Mutating a nanobody against the ribosomal silencing factor RsfS

The target, RsfS from Balneolaceae: MSKNSSRANQQFNSVDENKTADSDKLIKVITDALIDKKAEDVTVLDVNELTTLADKLVICHAQTDVQIKAIADNVNKETKEQLGEKAWKEEGRETRRWVILDYVNVVVHIFKEELREYYALERMWNDAPSQKFEDQPNQQ

The starting nanobody: EVKLVESGGGLVQPGGSLRLSCAASGSIFTLYPMGWYRQTPGKQRDLVADINANGGTYYGDSVKGRFTISRDNTKNTVYLQMNSLKPEDTAVYYCYGFNMVGGSYWGQGTQVTVSS

The site combined a strand surface bearing target E91, W98, I100 and H109 with a helical stretch bearing Y118, Y119, M124 and W125. The nanobody's CDR2 lay along target Y118, while CDR3 reached across the strands to a hydrophobic patch around target L53 and L57. Numbering is sequential along each chain and follows no antibody scheme.

All structures and outcomes here came from a computational model and remain unverified by experiment. Each round mutated the nanobody and compared the result with the parent, the best design up to that point.

1. Predicted binding after Y32N was about unchanged. This CDR1 tyrosine had only grazed target M124, and the asparagine instead hydrogen-bonded to the backbone of target Y119. Meanwhile, binder F98 lost contact with target H109. The gain and loss may have cancelled, and the parent was kept.

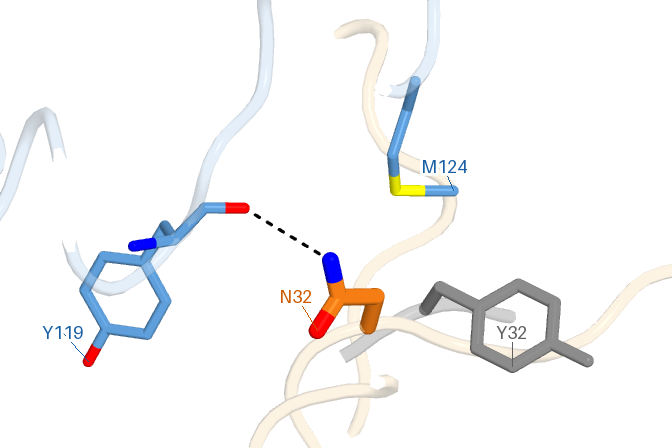
Y32N near target Y119 and M124, with the old side chain gray, the new one orange and target residues blue. Only one of the repeated predictions is pictured each time, with dashes for its possible hydrogen bonds; the description keeps to bonds found in a majority of the models.

2. Predicted affinity for the S104A variant went down sharply. The CDR3 serine had hydrogen-bonded to target E91, and with alanine the model could not place the nanobody reliably. In this parent, the hydroxyl seemed to help anchor the loop.

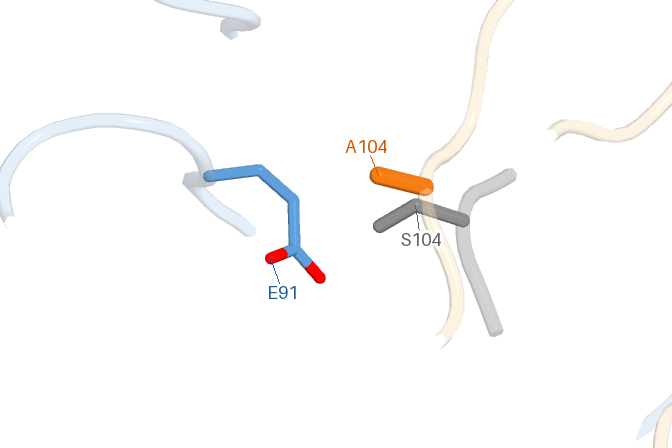
S104A beside target E91.

3. With D50Y and G102Y, the model showed much looser binding and no dependable docking. In CDR2, D50 had hydrogen-bonded to target Y118 and Y119, while G102 in CDR3 had skimmed target I100, V107 and H109. Either new ring could have crowded the interface, and the first also removed a carboxylate well suited to accepting bonds from tyrosine hydroxyls.

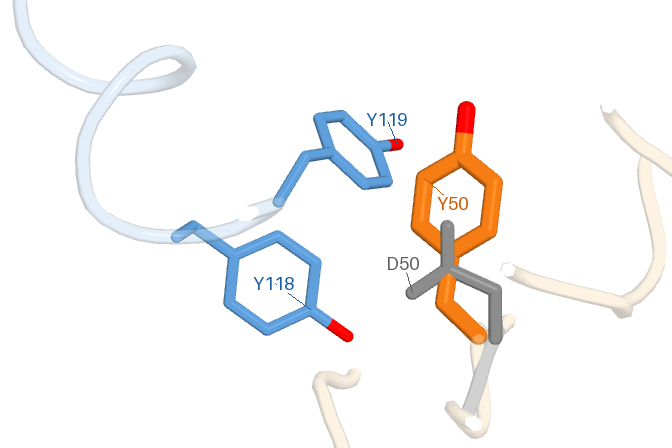
D50Y overlaid on the parent's pose, with target Y118 and Y119.

4. For P33V, Y58D and S104A together, the model expected binding to rise, and this became the parent. In CDR2, D58 kept the tyrosine's contacts with target Y118 and added a salt bridge to target R97. V33 in CDR1 retained the proline's contact with target Y119 but not W98. A104 lay against target E91 and W98, and made a backbone hydrogen bond to target K89. Binder Y37 also gained hydrogen bonds to target R97 and W98. The salt bridge was a plausible contributor, though no mutation could be credited alone. Evidently the cost of S104A depended on its company.

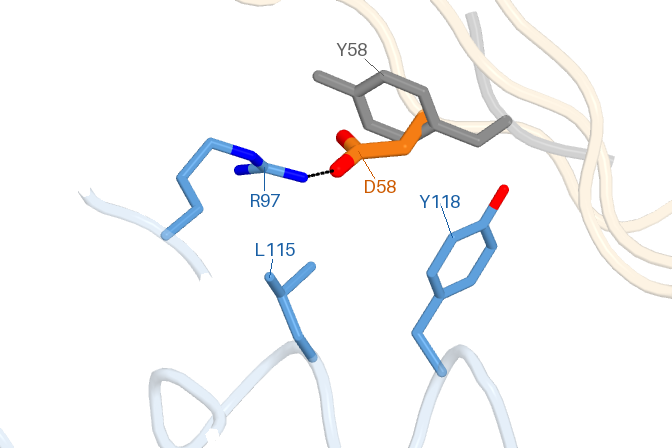
Y58D with target R97, L115 and Y118.

5. Predicted binding after D50M and D58M was greatly reduced, with no reliable placement. The aspartates had supplied hydrogen bonds to target Y118 and Y119 and the salt bridge to target R97. Methionine side chains could replace neither, suggesting that at least one of these positions needed polarity.

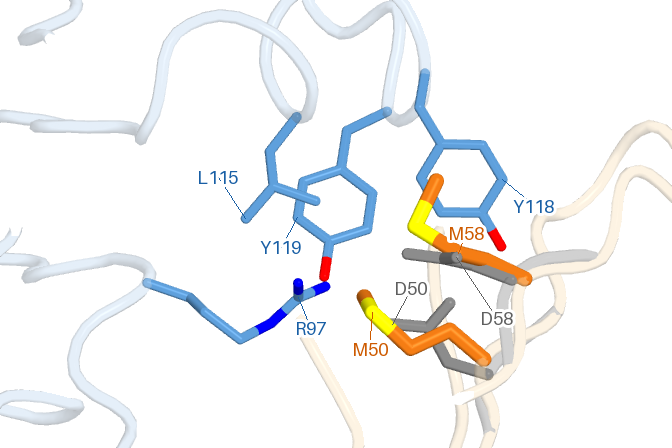
D50M and D58M overlaid on the parent's pose, with target R97, L115, Y118 and Y119.

6. Predicted affinity for the I51T variant went up, and it was carried forward. Both isoleucine and threonine made only glancing contact with target Y118, and binder M100 lost its packing against target W125. The contacts did not explain the gain; an effect on how CDR2 sat was one possibility.

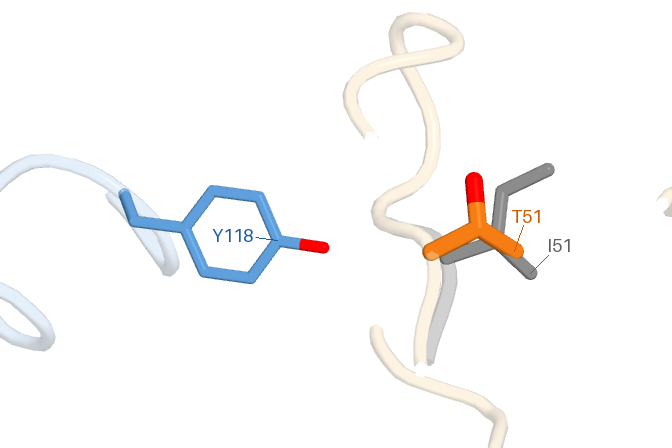
I51T near target Y118.

7. On introducing Y32N, F98L and G102L, we saw much looser predicted binding. In this parent Y32 had rested against target Y119, L121 and M124, and asparagine kept only M124. In CDR3, L98 preserved the phenylalanine's contacts with target W98 and Y119. L102 reached target L53, but binder M100 lost its backbone hydrogen bond to target W125, and binder R45 lost its bond to target E94. Bulk at 102 may have displaced the loop, although the other mutations could have shared the blame.

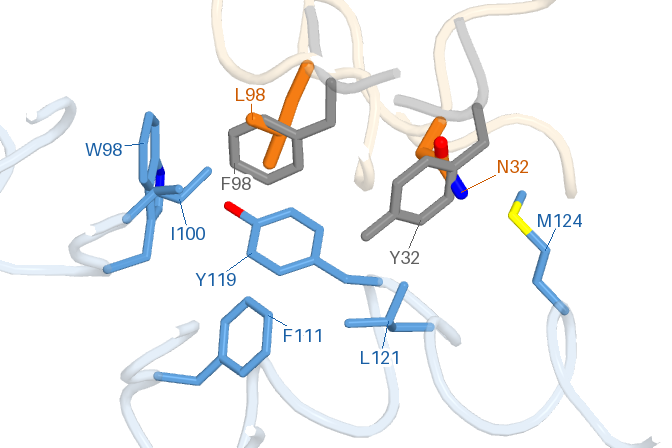
F98L and Y32N with target W98, I100, F111, Y119, L121 and M124.

8. For D50A, D58F and G102Y, the model expected binding to fall steeply and found no convincing arrangement. The carboxylates that had engaged target R97, Y118 and Y119 were gone, and a ring replaced the glycine beside target I100 and H109. Lost polar bonds and crowding were both reasonable explanations.

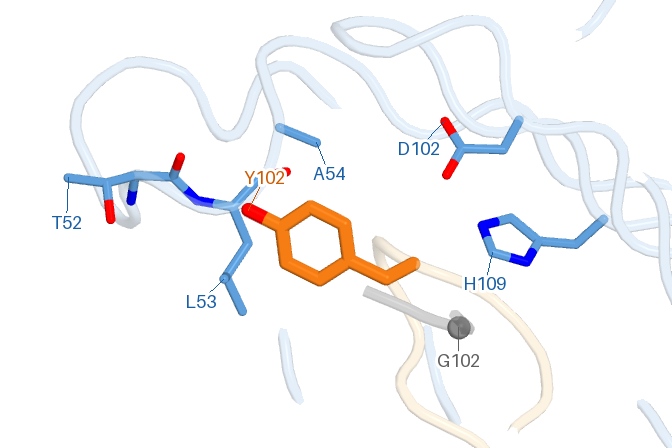
G102Y overlaid on the parent's pose, with target T52, L53, A54, D102 and H109.

9. Binding after F98Y, M100Y and A104Q was predicted to be far weaker, and the docking became uncertain. Binder F98 had lain against target W98 and Y119, binder M100 against target M124, and binder A104 against target E91 and W98. Each replacement was larger and more polar, perhaps too much for a closely fitted CDR3.

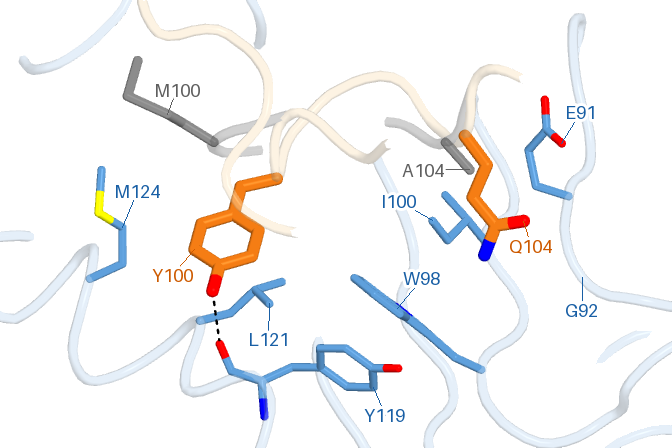
M100Y and A104Q with target E91, G92, W98, I100, Y119, L121 and M124.

10. Predicted affinity for the N52Q variant went down. Glutamine kept this CDR2 asparagine's hydrogen bond to the backbone of target Y118 and added contact with target Y119. Despite further gains nearby, binder Y37 and Q44 lost hydrogen bonds to target W98 and R96, respectively. The extra methylene may have nudged the nanobody enough to loosen these framework contacts.

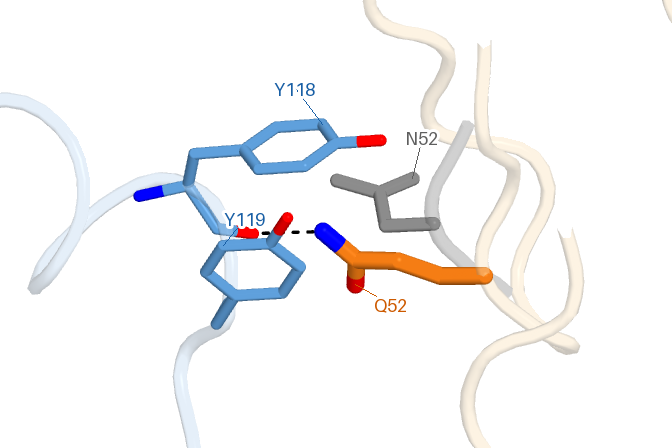
N52Q with target Y118 and Y119.

11. With N52Y and Y96G, the model showed far looser binding and could not settle on a placement. The first mutation removed the amide that bonded to the backbone of target Y118. The second removed a CDR3 ring that had touched target W98 and hydrogen-bonded to target Y119, and glycine may also have made the loop's base more flexible. Their effects could not be separated.

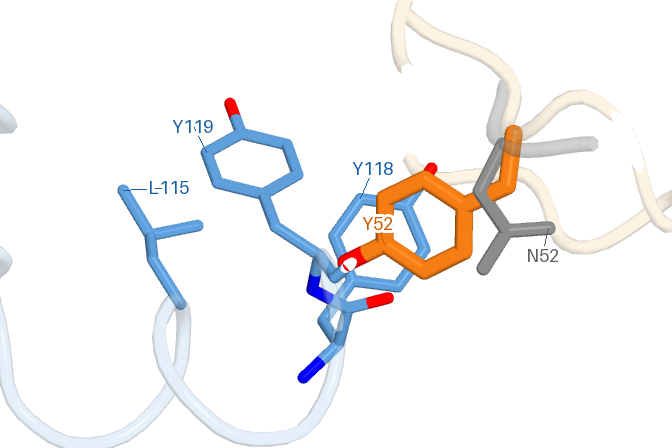
N52Y overlaid on the parent's pose, with target L115, Y118 and Y119.

12. For Y32F and N52S, the model expected binding to fall a long way. F32 kept the tyrosine's contacts with target Y119, L121 and M124, but S52 no longer engaged the target consistently. The nanobody shifted, and binder Y37 lost its bonds to target R97 and W98. Serine was probably too short to reach the backbone of target Y118, making it the likelier cause, though it was not tested alone.

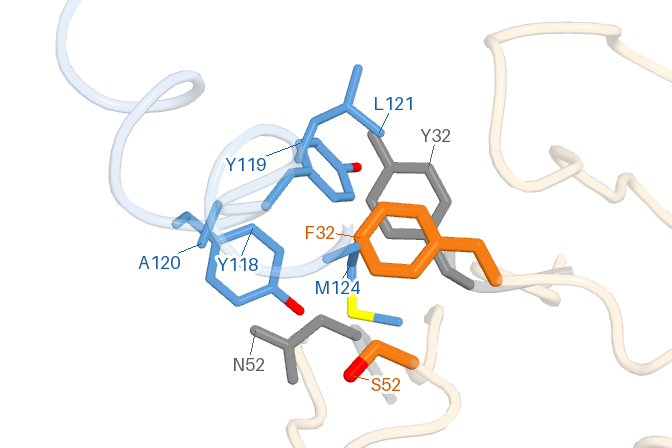
Y32F and N52S with target Y118, Y119, A120, L121 and M124.

13. Predicted binding after D58Q and Y96S improved, and both mutations entered the parent. Q58 traded the salt bridge for hydrogen bonds to target R97 and Y119, and made a backbone bond to target Y118. S96 gave up the tyrosine's contacts with target W98 and Y119, while binder Y32 and V33 moved into contact with target W98. Glutamine and the CDR1 residues may thus have taken over the ring's work. Neither mutation was isolated, but the charge at 58 and the ring at 96 were dispensable together.

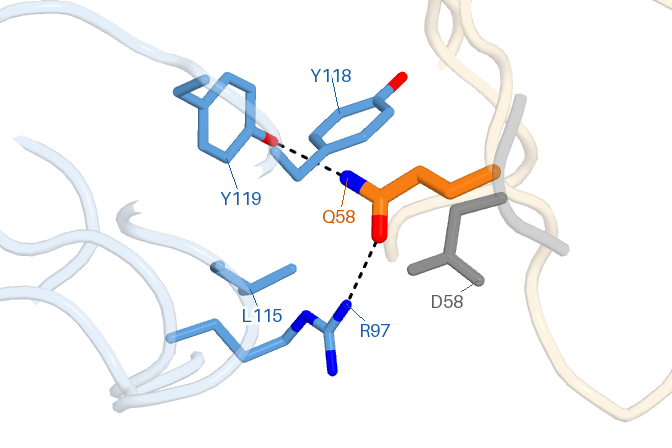
D58Q with target R97, L115, Y118 and Y119.

14. Predicted affinity for the variant with Y32K, G56S and V101S dropped heavily, with no trustworthy docking. Binder Y32 had covered target W98, L121 and M124, and binder V101 had sat among target L53, A54 and L57. Lysine and serine were probably poor partners for these greasy surfaces. G56S could also have disturbed the CDR2 turn, whose backbone had bonded to target Y118.

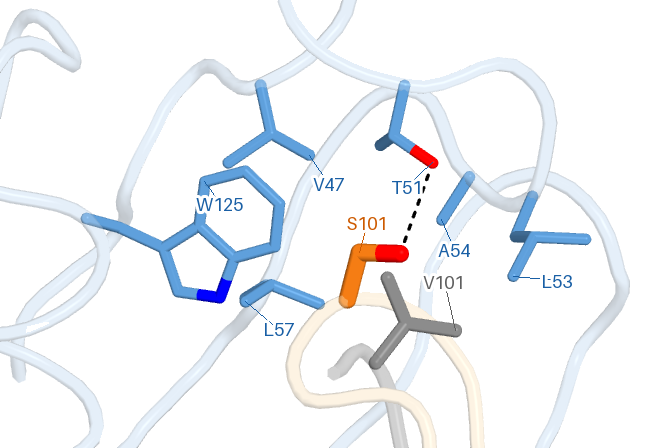
V101S with target V47, T51, L53, A54, L57 and W125.

15. When G102I was introduced, we saw much looser predicted binding, and the model could no longer seat the nanobody. Glycine had only brushed target I100 and H109. This single mutation suggested that the position lacked room for a bulky side chain or needed glycine's backbone freedom, consistent with the earlier leucine and tyrosine variants.

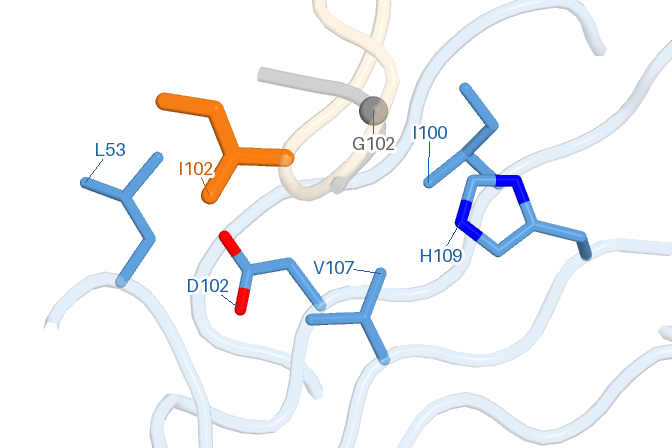
G102I with target L53, I100, D102, V107 and H109.

16. For G56R and T57L in CDR2, the model expected binding to fall. R56 kept the backbone bond to target Y118, leaned against that residue and added a hydrogen bond to the backbone of target E117. L57, like threonine, hardly met target Y118, and binder Y32 lost contact with target W98. The new contacts may not have repaid strain in the turn.

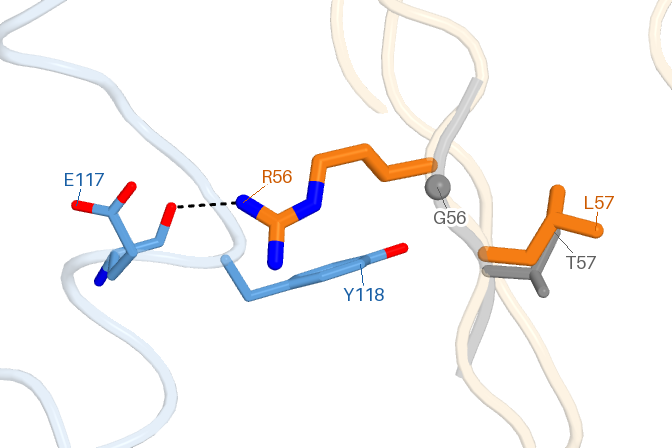
G56R and T57L with target E117 and Y118.

17. Predicted binding after M100F was reduced. Like methionine, phenylalanine lay against target M124 and W125 and kept the backbone hydrogen bond to W125. The contacts offered no explanation, though a flexible chain may have fitted better than a rigid ring.

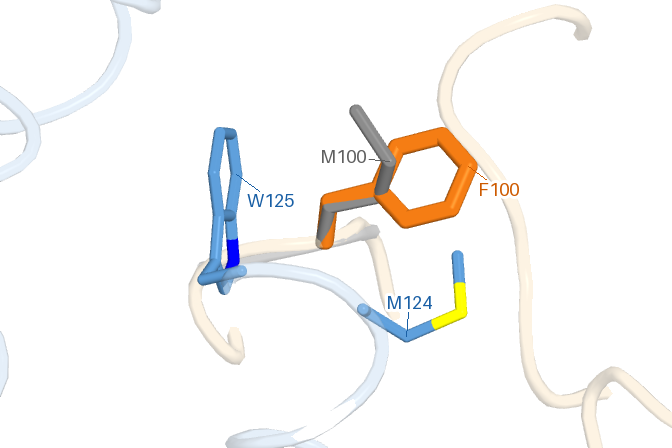
M100F with target M124 and W125.

The best design was that of round 13, which differed from the start by P33V, I51T, Y58Q, Y96S and S104A. Its predicted binding was far better than the start's, and the model was confident of its interface.

Its sequence: EVKLVESGGGLVQPGGSLRLSCAASGSIFTLYVMGWYRQTPGKQRDLVADTNANGGTQYGDSVKGRFTISRDNTKNTVYLQMNSLKPEDTAVYYCSGFNMVGGAYWGQGTQVTVSS

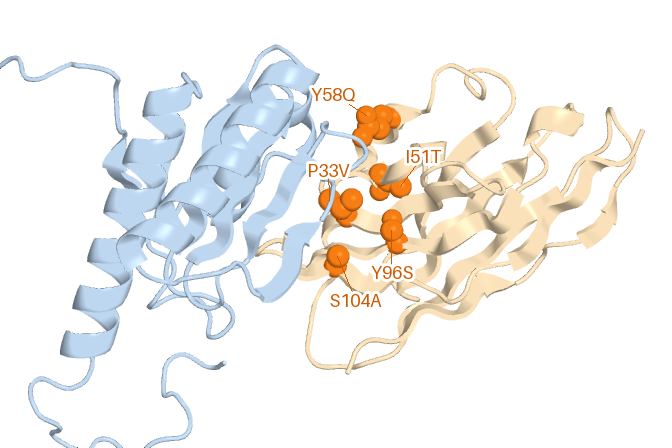
The final complex, with the target pale blue, the nanobody pale orange and side chains that differ from the start as orange spheres.

Overall, the predictions favored a polar CDR2 facing target R97, Y118 and Y119, with aspartate at binder 50, asparagine at 52 and a hydrogen-bonding residue such as glutamine at 58. Position 52 appeared sensitive to length, since even glutamine fared worse. Threonine at 51 helped for reasons the contacts left open.

Against the target's hydrophobic surface, the predictions favored nonpolar side chains of matching size. Binder Y32, V33 and F98 gathered around target W98, binder M100 met target M124 and W125, and binder V101 met target L53, A54 and L57. Backbone hydrogen bonds from binder 100, 101 and 104 to target W125, H109 and K89, respectively, secured CDR3. Small residues at binder 96 and 104 succeeded only alongside other mutations.

The clearest things to avoid were bulk at binder G102 and an aromatic ring at binder 100. Variants that removed D50, replaced G56 or made V101 polar also fared worse in the predictions, although each carried other mutations too.